Side-chain replacements in a minibinder against an Alkalicoccobacillus DUF4188 protein

The site on this DUF4188 domain-containing protein from Alkalicoccobacillus posed a problem of mixed chemistry. Aliphatic and aromatic side chains from helices, strands and loops lay beside lysines and an aspartate, so a binder had to cover an uneven nonpolar surface while accommodating charged groups.

Target sequence: MKKNRVAVKPDAPLAVFIIGVKINKLWAVHSWLKSVLAMKPMVDELYRNKEELGFYHTEYYLSWRGVTLVQYWKSNEAIMSYSRGKKHTKAYKLFYQTAAANTSLGIFHEAYSIEPNQYHSLYVNMPESGLLKALENN

Starting minibinder, 70 residues: MHISREDKRVIALILRIAVILFATPGEDAAQAGNDAAEILRRLRPSLGPRSKRFADAGISVIEDFAEAYS

Predicted structure:
Amino acid sequence: MKKNRVAVKPDAPLAVFIIGVKINKLWAVHSWLKSVLAMKPMVDELYRNKEELGFYHTEYYLSWRGVTLVQYWKSNEAIMSYSRGKKHTKAYKLFYQTAAANTSLGIFHEAYSIEPNQYHSLYVNMPESGLLKALENN
Amino acid sequence: MHISREDKRVIALILRIAVILFATPGEDAAQAGNDAAEILRRLRPSLGPRSKRFADAGISVIEDFAEAYS
């Protein structure tokens, strides 16, 4: 198998949005599973409307006690515009109600705006993933 | 509270199912959810009482998820 060594040319601005769910009480299966699965309709909508929303790609990371999504967007303005949308507000209310009712879940969001030439990448023997996948259409 | 090895295995299975369902395309999500619930149902008779309750919680949520996508 040939080694592939790829880097993304960092000549466009972008935003990175990190969303995480931490399972604080592993035994509270009904609560955390419901909240984790409630994220899926939001992500499906993002892919259906990628160009209108300025959404590029989501990577999923499962850890022992949580799920983290790393998302690539064209701008923080695009993220904020989606965050104020009707569907996002509804899904967020479900998360909030579940998390506020008990401490079985933690949730967090982080958003970063990145200027051109302020990011760097390298992929060696990797499938098309992450930033490479997010920016595949130059 | 002490969580048995069996309890941990069932909870870990449910977490893996959640990740699979999350990554499944929307047009396949209902079938994938129903298949996952069936896996838990087939496992359920062999489980102790607390692990059964974890499996039942998983089945309940997964079936609601599958119904929402059908």

All structures and changes in binding described here came from computation, not experiment. Each design was made from the best sequence up to that point, called the parent sequence, and was compared with it. All replacements were in the binder.

1. In the presence of Ile3Leu + Gly26Pro, predicted binding to the target was enhanced. In the binder's opening loop, Ile3 had only grazed target Trp27, whereas Leu3 rested against target Leu26. In helix 2, Gly26 had made marginal contact with target Lys40 and Asp44, and the proline ring settled against Asp44. Binder Ile11 also gained contact with target Val29. Closer packing or a stiffer backbone may have helped, but the effects of the two replacements could not be separated. Both were carried forward.

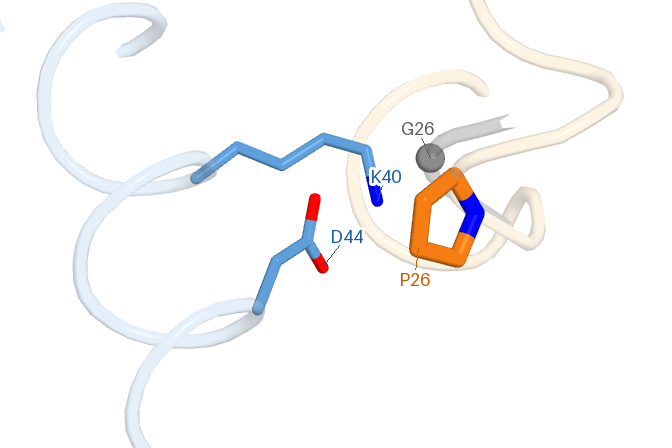
Gly26Pro beside target Lys40 and Asp44, with the old side chain in gray, the new one in orange and target residues in blue. Only one of the repeated predictions is pictured each time, with dashes for its possible hydrogen bonds; only those that persist from model to model count as bonds in the text.

2. When Phe54Leu was assessed, the binder was predicted to perform like the parent sequence. Either side chain at this helix 3 position lay against target Trp27 and Val29, suggesting that the nonpolar contact did not require an aromatic ring. Elsewhere, binder Phe22 reached target Leu69, and binder Ile11 lost target Val29. The replacement was not kept.

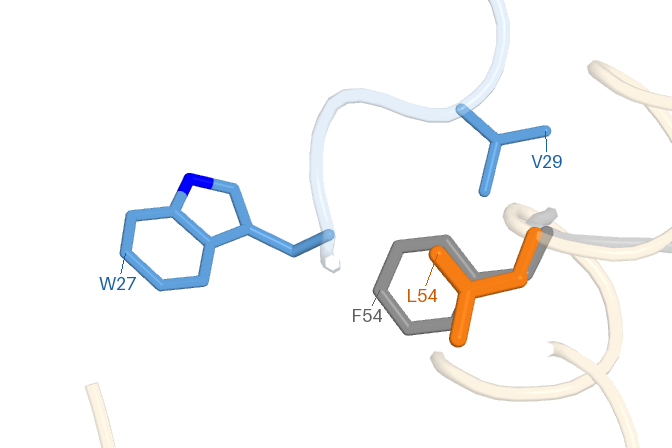
Phe54Leu with target Trp27 and Val29.

3. Versus the parent sequence, Thr24Glu + Pro45Arg was predicted to bind about equally well. Binder loop residue 24 kept its backbone hydrogen bond to target Lys40, an interaction that need not depend on the side chain. Position 45 in helix 2 made no lasting target contact as either proline or arginine. Binder Leu15 gained contact with target Ile23, but the two new charges brought no evident benefit, and neither was retained.

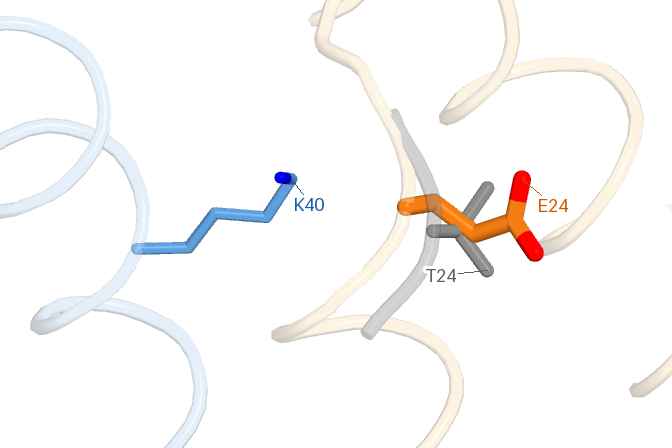
Thr24Glu with target Lys40.

4. With Gly58Leu present, computed binding was diminished. In helix 3, Gly58 had lightly brushed target Val29 and Leu33. Leucine made firmer contact with Leu33, but binder Ile62 lost that same residue and binder Ile11 lost target Val29. The bulky side chain may have crowded the interface and displaced existing packing. Glycine was retained.

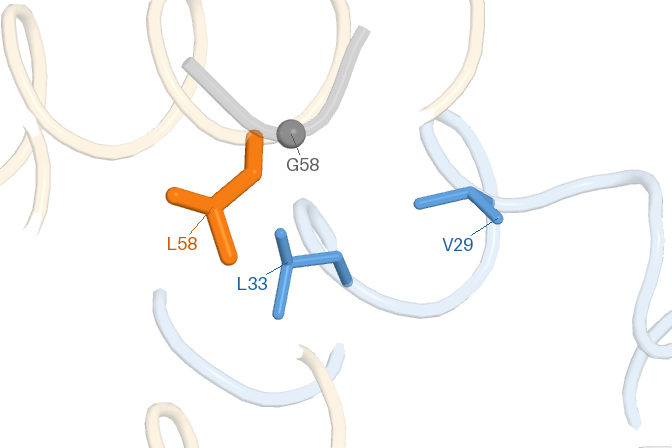
Gly58Leu with target Val29 and Leu33.

5. On assessment of Leu21Gln, the binder was predicted to outperform the parent sequence. Glutamine preserved this helix 1 position's contact with target Leu37 and added a backbone hydrogen bond to target Lys40, while binder Phe22 lost its own bond to that lysine. Binder Leu15, Arg16 and Ala18 gained contacts with target Ile23, Leu62 and Leu37, respectively, and binder Ile11 lost target Val29. These scattered changes suggested a small reseating of helix 1 more than a specific role for the glutamine amide. Gln21 entered the parent sequence.

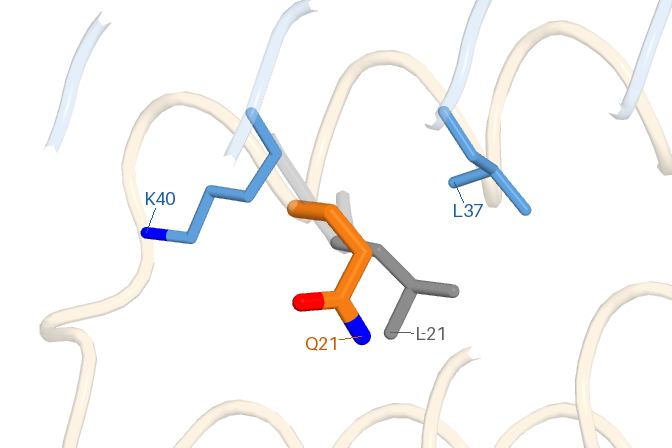
Leu21Gln with target Leu37 and Lys40.

6. Relative to the parent sequence, Leu15Gly was predicted to bind worse. Leu15 in helix 1 had nestled among target Ile23, Trp32 and Leu62, whereas glycine scarcely reached Trp32. Binder Leu3, Arg16 and Ala18 also lost their contacts with target Leu26, Leu62 and Leu37, respectively. Removing the side chain probably left a hydrophobic patch uncovered, and the flexibility of glycine may have loosened the helix. Leu15 was kept.

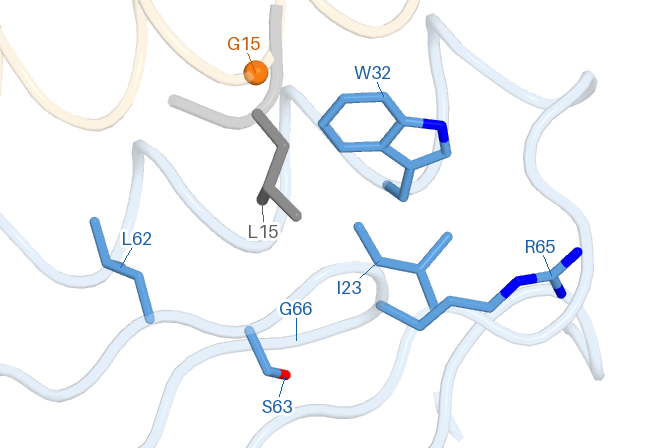
Leu15Gly with target Ile23, Trp32, Leu62, Ser63, Arg65 and Gly66.

7. In the presence of Phe22Leu, modelled binding was enhanced. Phe22 in helix 1 had contacted target Val36, Met39, Lys40, Tyr60 and Val67, with a backbone hydrogen bond to Tyr60. Leucine kept all of these except Val67. Binder Ala18 also lost target Leu37, and binder Tyr69 lost target Pro41, so the contacts alone did not explain the gain. An aliphatic side chain may have fitted between the target's helix and strands more easily than a rigid ring. Leu22 was carried forward.

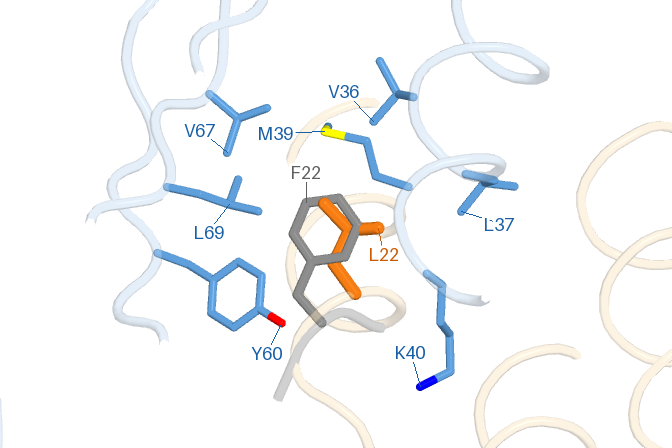
Phe22Leu with target Val36, Leu37, Met39, Lys40, Tyr60, Val67 and Leu69.

8. Lys8Ile was assessed, and the binder's predicted performance resembled that of the parent sequence. Both residues at this helix 1 position leaned on target Trp64. The methylene groups of lysine can lie against an indole ring, so isoleucine may have offered little that was not already supplied. The parent sequence was unchanged.

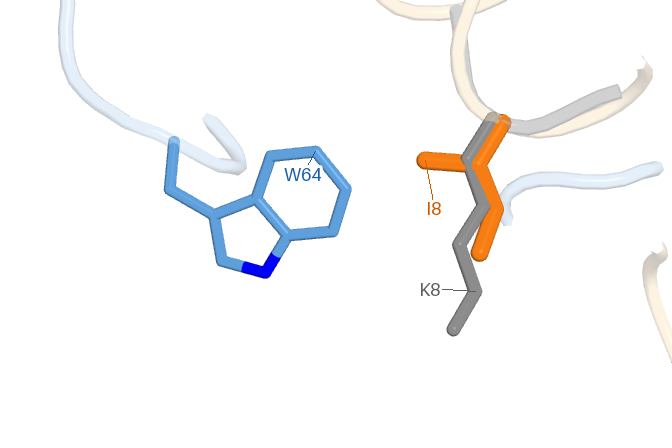
Lys8Ile with target Trp64.

9. Compared with the parent sequence, Leu22Met was expected to bind about equally well. Methionine preserved the contacts with target Val36, Met39, Lys40 and Tyr60, including the backbone hydrogen bond, and extended to target Val67. Binder Ala18 gained target Leu37, and binder Phe65 gained target Pro41. The pocket appeared to accept either nonpolar chain, with no advantage from the added contacts. Leucine stayed.

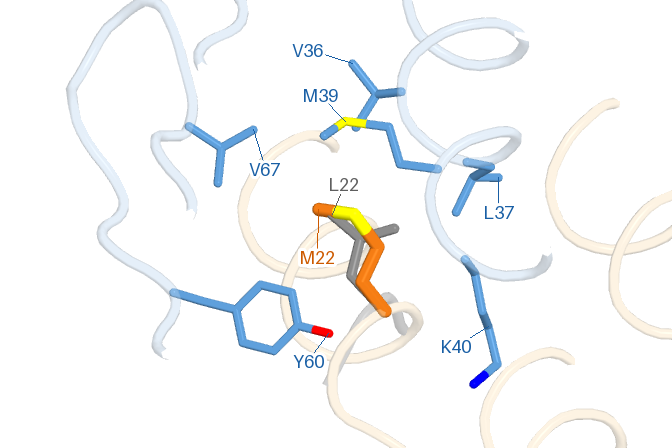
Leu22Met with target Val36, Leu37, Met39, Lys40, Tyr60 and Val67.

10. With Gly58Ala in place, predicted binding was essentially unaffected. Like glycine, alanine only skimmed target Val29 and Leu33, although binder Gln21 lost its backbone hydrogen bond to target Lys40. Taken with design 4, this suggested that position 58 had room for a methyl group but not comfortably for leucine. Alanine was not adopted.

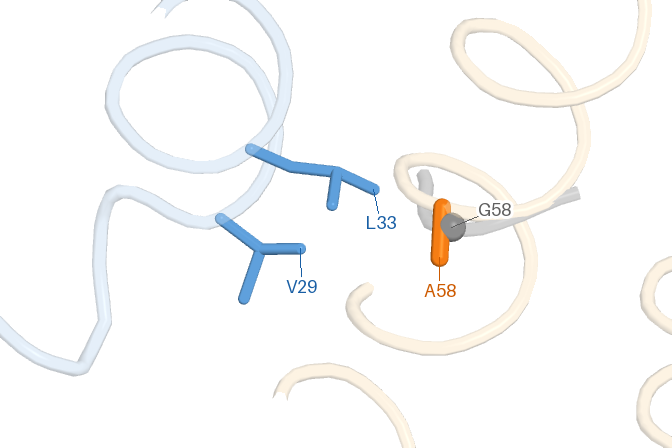
Gly58Ala with target Val29 and Leu33.

11. Phe54Leu was assessed again, now alongside binder Gln21 and Leu22, and the design was predicted to perform like the parent sequence. Leucine maintained the contacts with target Trp27 and Val29, and no others changed. Tolerance of the smaller side chain thus held in both backgrounds. Phe54 remained.

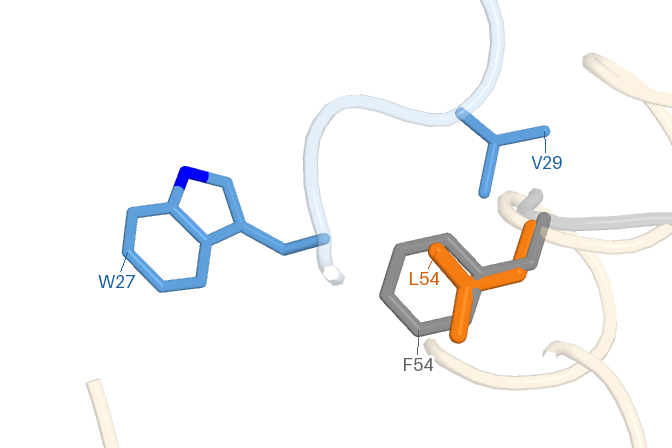
Phe54Leu with target Trp27 and Val29.

12. Versus the parent sequence, Ala23Pro was computed to bind about equally well. Both residues sat against target Tyr60. Binder Leu15 gained target Val36 and Arg65, binder Ala18 gained target Leu37, and binder Leu22 lost target Val36. Proline usually disrupts a helix, but its location at the very end of helix 1 probably limited the cost. It was not carried forward.

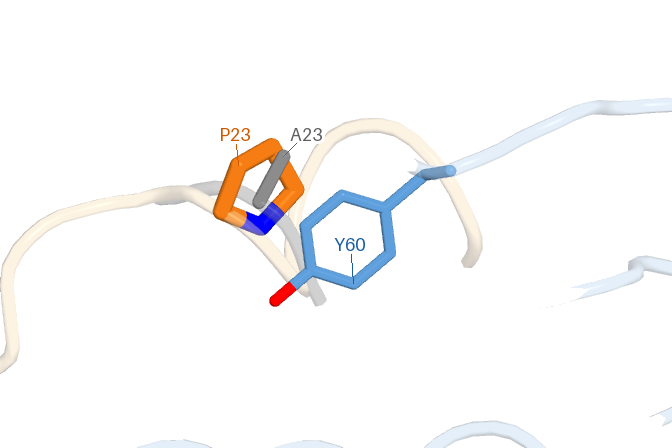
Ala23Pro with target Tyr60.

13. In the presence of Gln21Leu + Ala36Ser, modelled binding appeared unaffected. The restored Leu21 still met target Leu37 but lacked the backbone hydrogen bond to target Lys40. Position 36 in helix 2 had no persistent target contact before or after. The contacts did not explain why reversing design 5 carried no clear penalty. The benefit of glutamine may have depended on the neighbor at position 22, which had since changed, or serine may have compensated indirectly. The parent sequence was kept.

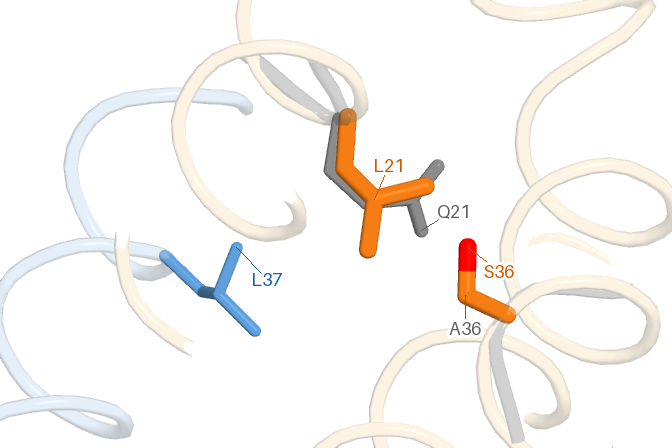
Gln21Leu + Ala36Ser with target Leu37.

14. When Leu22Lys + Val61Leu was assessed, the binder was predicted to underperform the parent sequence by a wide margin. Lys22 kept target Met39, Lys40 and Tyr60 and the backbone hydrogen bond, but lost target Val36. In helix 3, Leu61 kept target His30 and Leu33 but lost target Lys34. Binder Ile14, Leu15 and Ile62 parted from target Trp32, Gly66 and Leu33, respectively, while binder Phe65 gained target Pro41. A positive charge in a largely nonpolar pocket beside target Lys40 was a plausible cause, although added bulk at position 61 could also have been responsible. Neither replacement was tested alone or retained.

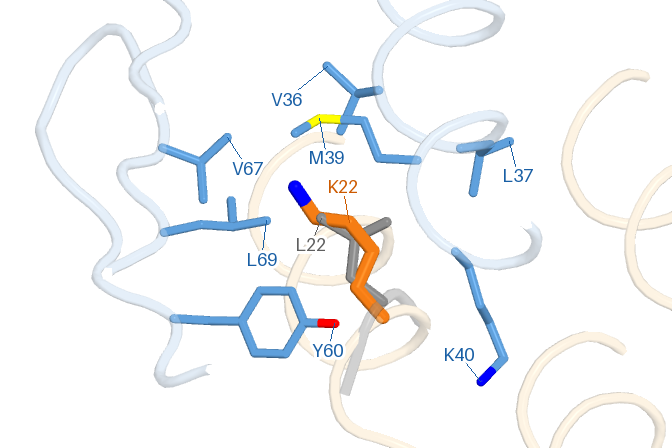
Leu22Lys with target Val36, Leu37, Met39, Lys40, Tyr60, Val67 and Leu69.

15. Against the parent sequence, Ile62Phe was predicted to bind about equally well. Ile62 in helix 3 had contacted target Leu33, and the larger ring spanned both Leu33 and Leu37. Binder Gln21 meanwhile lost its backbone hydrogen bond to target Lys40. The position seemed to accommodate an aromatic group without net benefit, and isoleucine was kept.

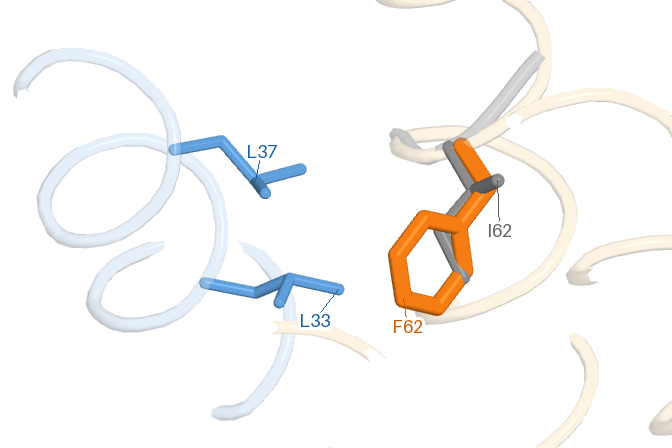
Ile62Phe with target Leu33 and Leu37.

16. With Ala57Gly + Phe65Val present, computed binding was essentially unaffected. Both replacements trimmed helix 3. Ala57 had rested on target Val29 and His30, which glycine hardly reached, and Val65 kept the phenylalanine's contact with target Leu37 but not with target Lys40. Binder Ala18 and Leu22 gained target Leu37, while binder Ile14 lost target Trp32. New packing from helix 1 may have offset the losses, or the trimmed contacts may have contributed little. Neither replacement was adopted.

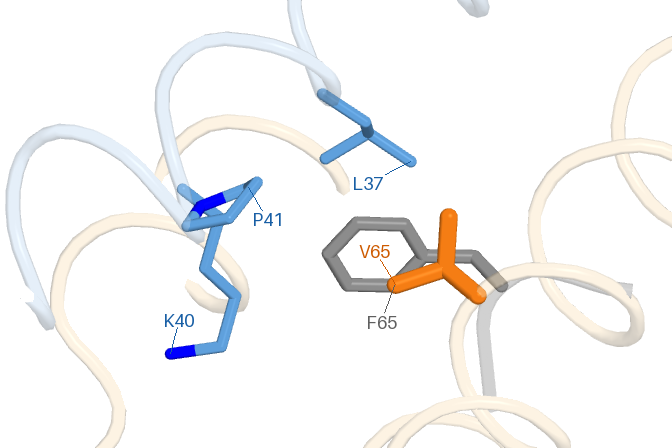
Phe65Val with target Leu37, Lys40 and Pro41.

The best sequence overall was design 7, which differed from the start by Ile3Leu + Leu21Gln + Phe22Leu + Gly26Pro. It was predicted to bind far better than the starting minibinder, and its interface was modelled with confidence.

Final sequence: MHLSREDKRVIALILRIAVIQLATPPEDAAQAGNDAAEILRRLRPSLGPRSKRFADAGISVIEDFAEAYS

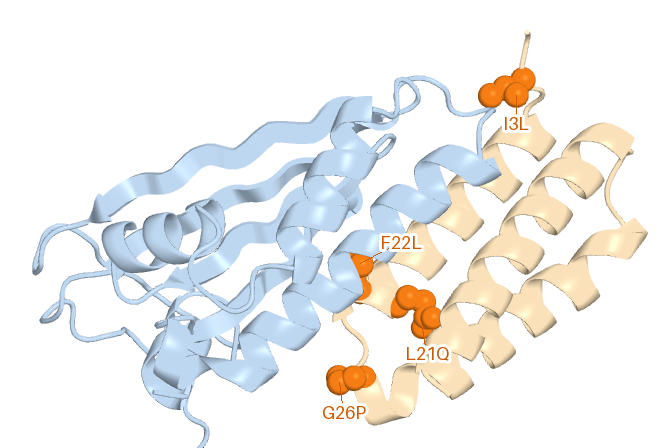
The whole final complex, with the target in pale blue, the binder in pale orange and the side chains that differ from the start as orange spheres.

For this target, the predictions favored a nonpolar face on binder helix 1, with leucine at position 15 covering target Ile23, Trp32 and Leu62. At position 22, among target Val36, Met39, Lys40 and Tyr60, they preferred leucine to phenylalanine and rated methionine about the same as leucine. Binder Ile11, Ile14 and Val19 extended this face but were not varied. Binder Leu3 and Pro26 were favored as a pair, and Gln21 was favored in the background where it was introduced.

Binder helix 3 covered the target surface from Trp27 to Leu37 with nonpolar side chains and allowed more latitude: phenylalanine or leucine at 54, glycine or alanine at 58, and isoleucine or phenylalanine at 62. Polar contacts in the final model comprised backbone hydrogen bonds from binder Gln21 and Thr24 to target Lys40 and from binder Leu22 to target Tyr60, plus a hydrogen bond from the unvaried binder Tyr69 to target Asp44. The predictions argued against glycine at binder position 15, a side chain as bulky as leucine at 58 and, most strongly, lysine at 22 combined with leucine at 61.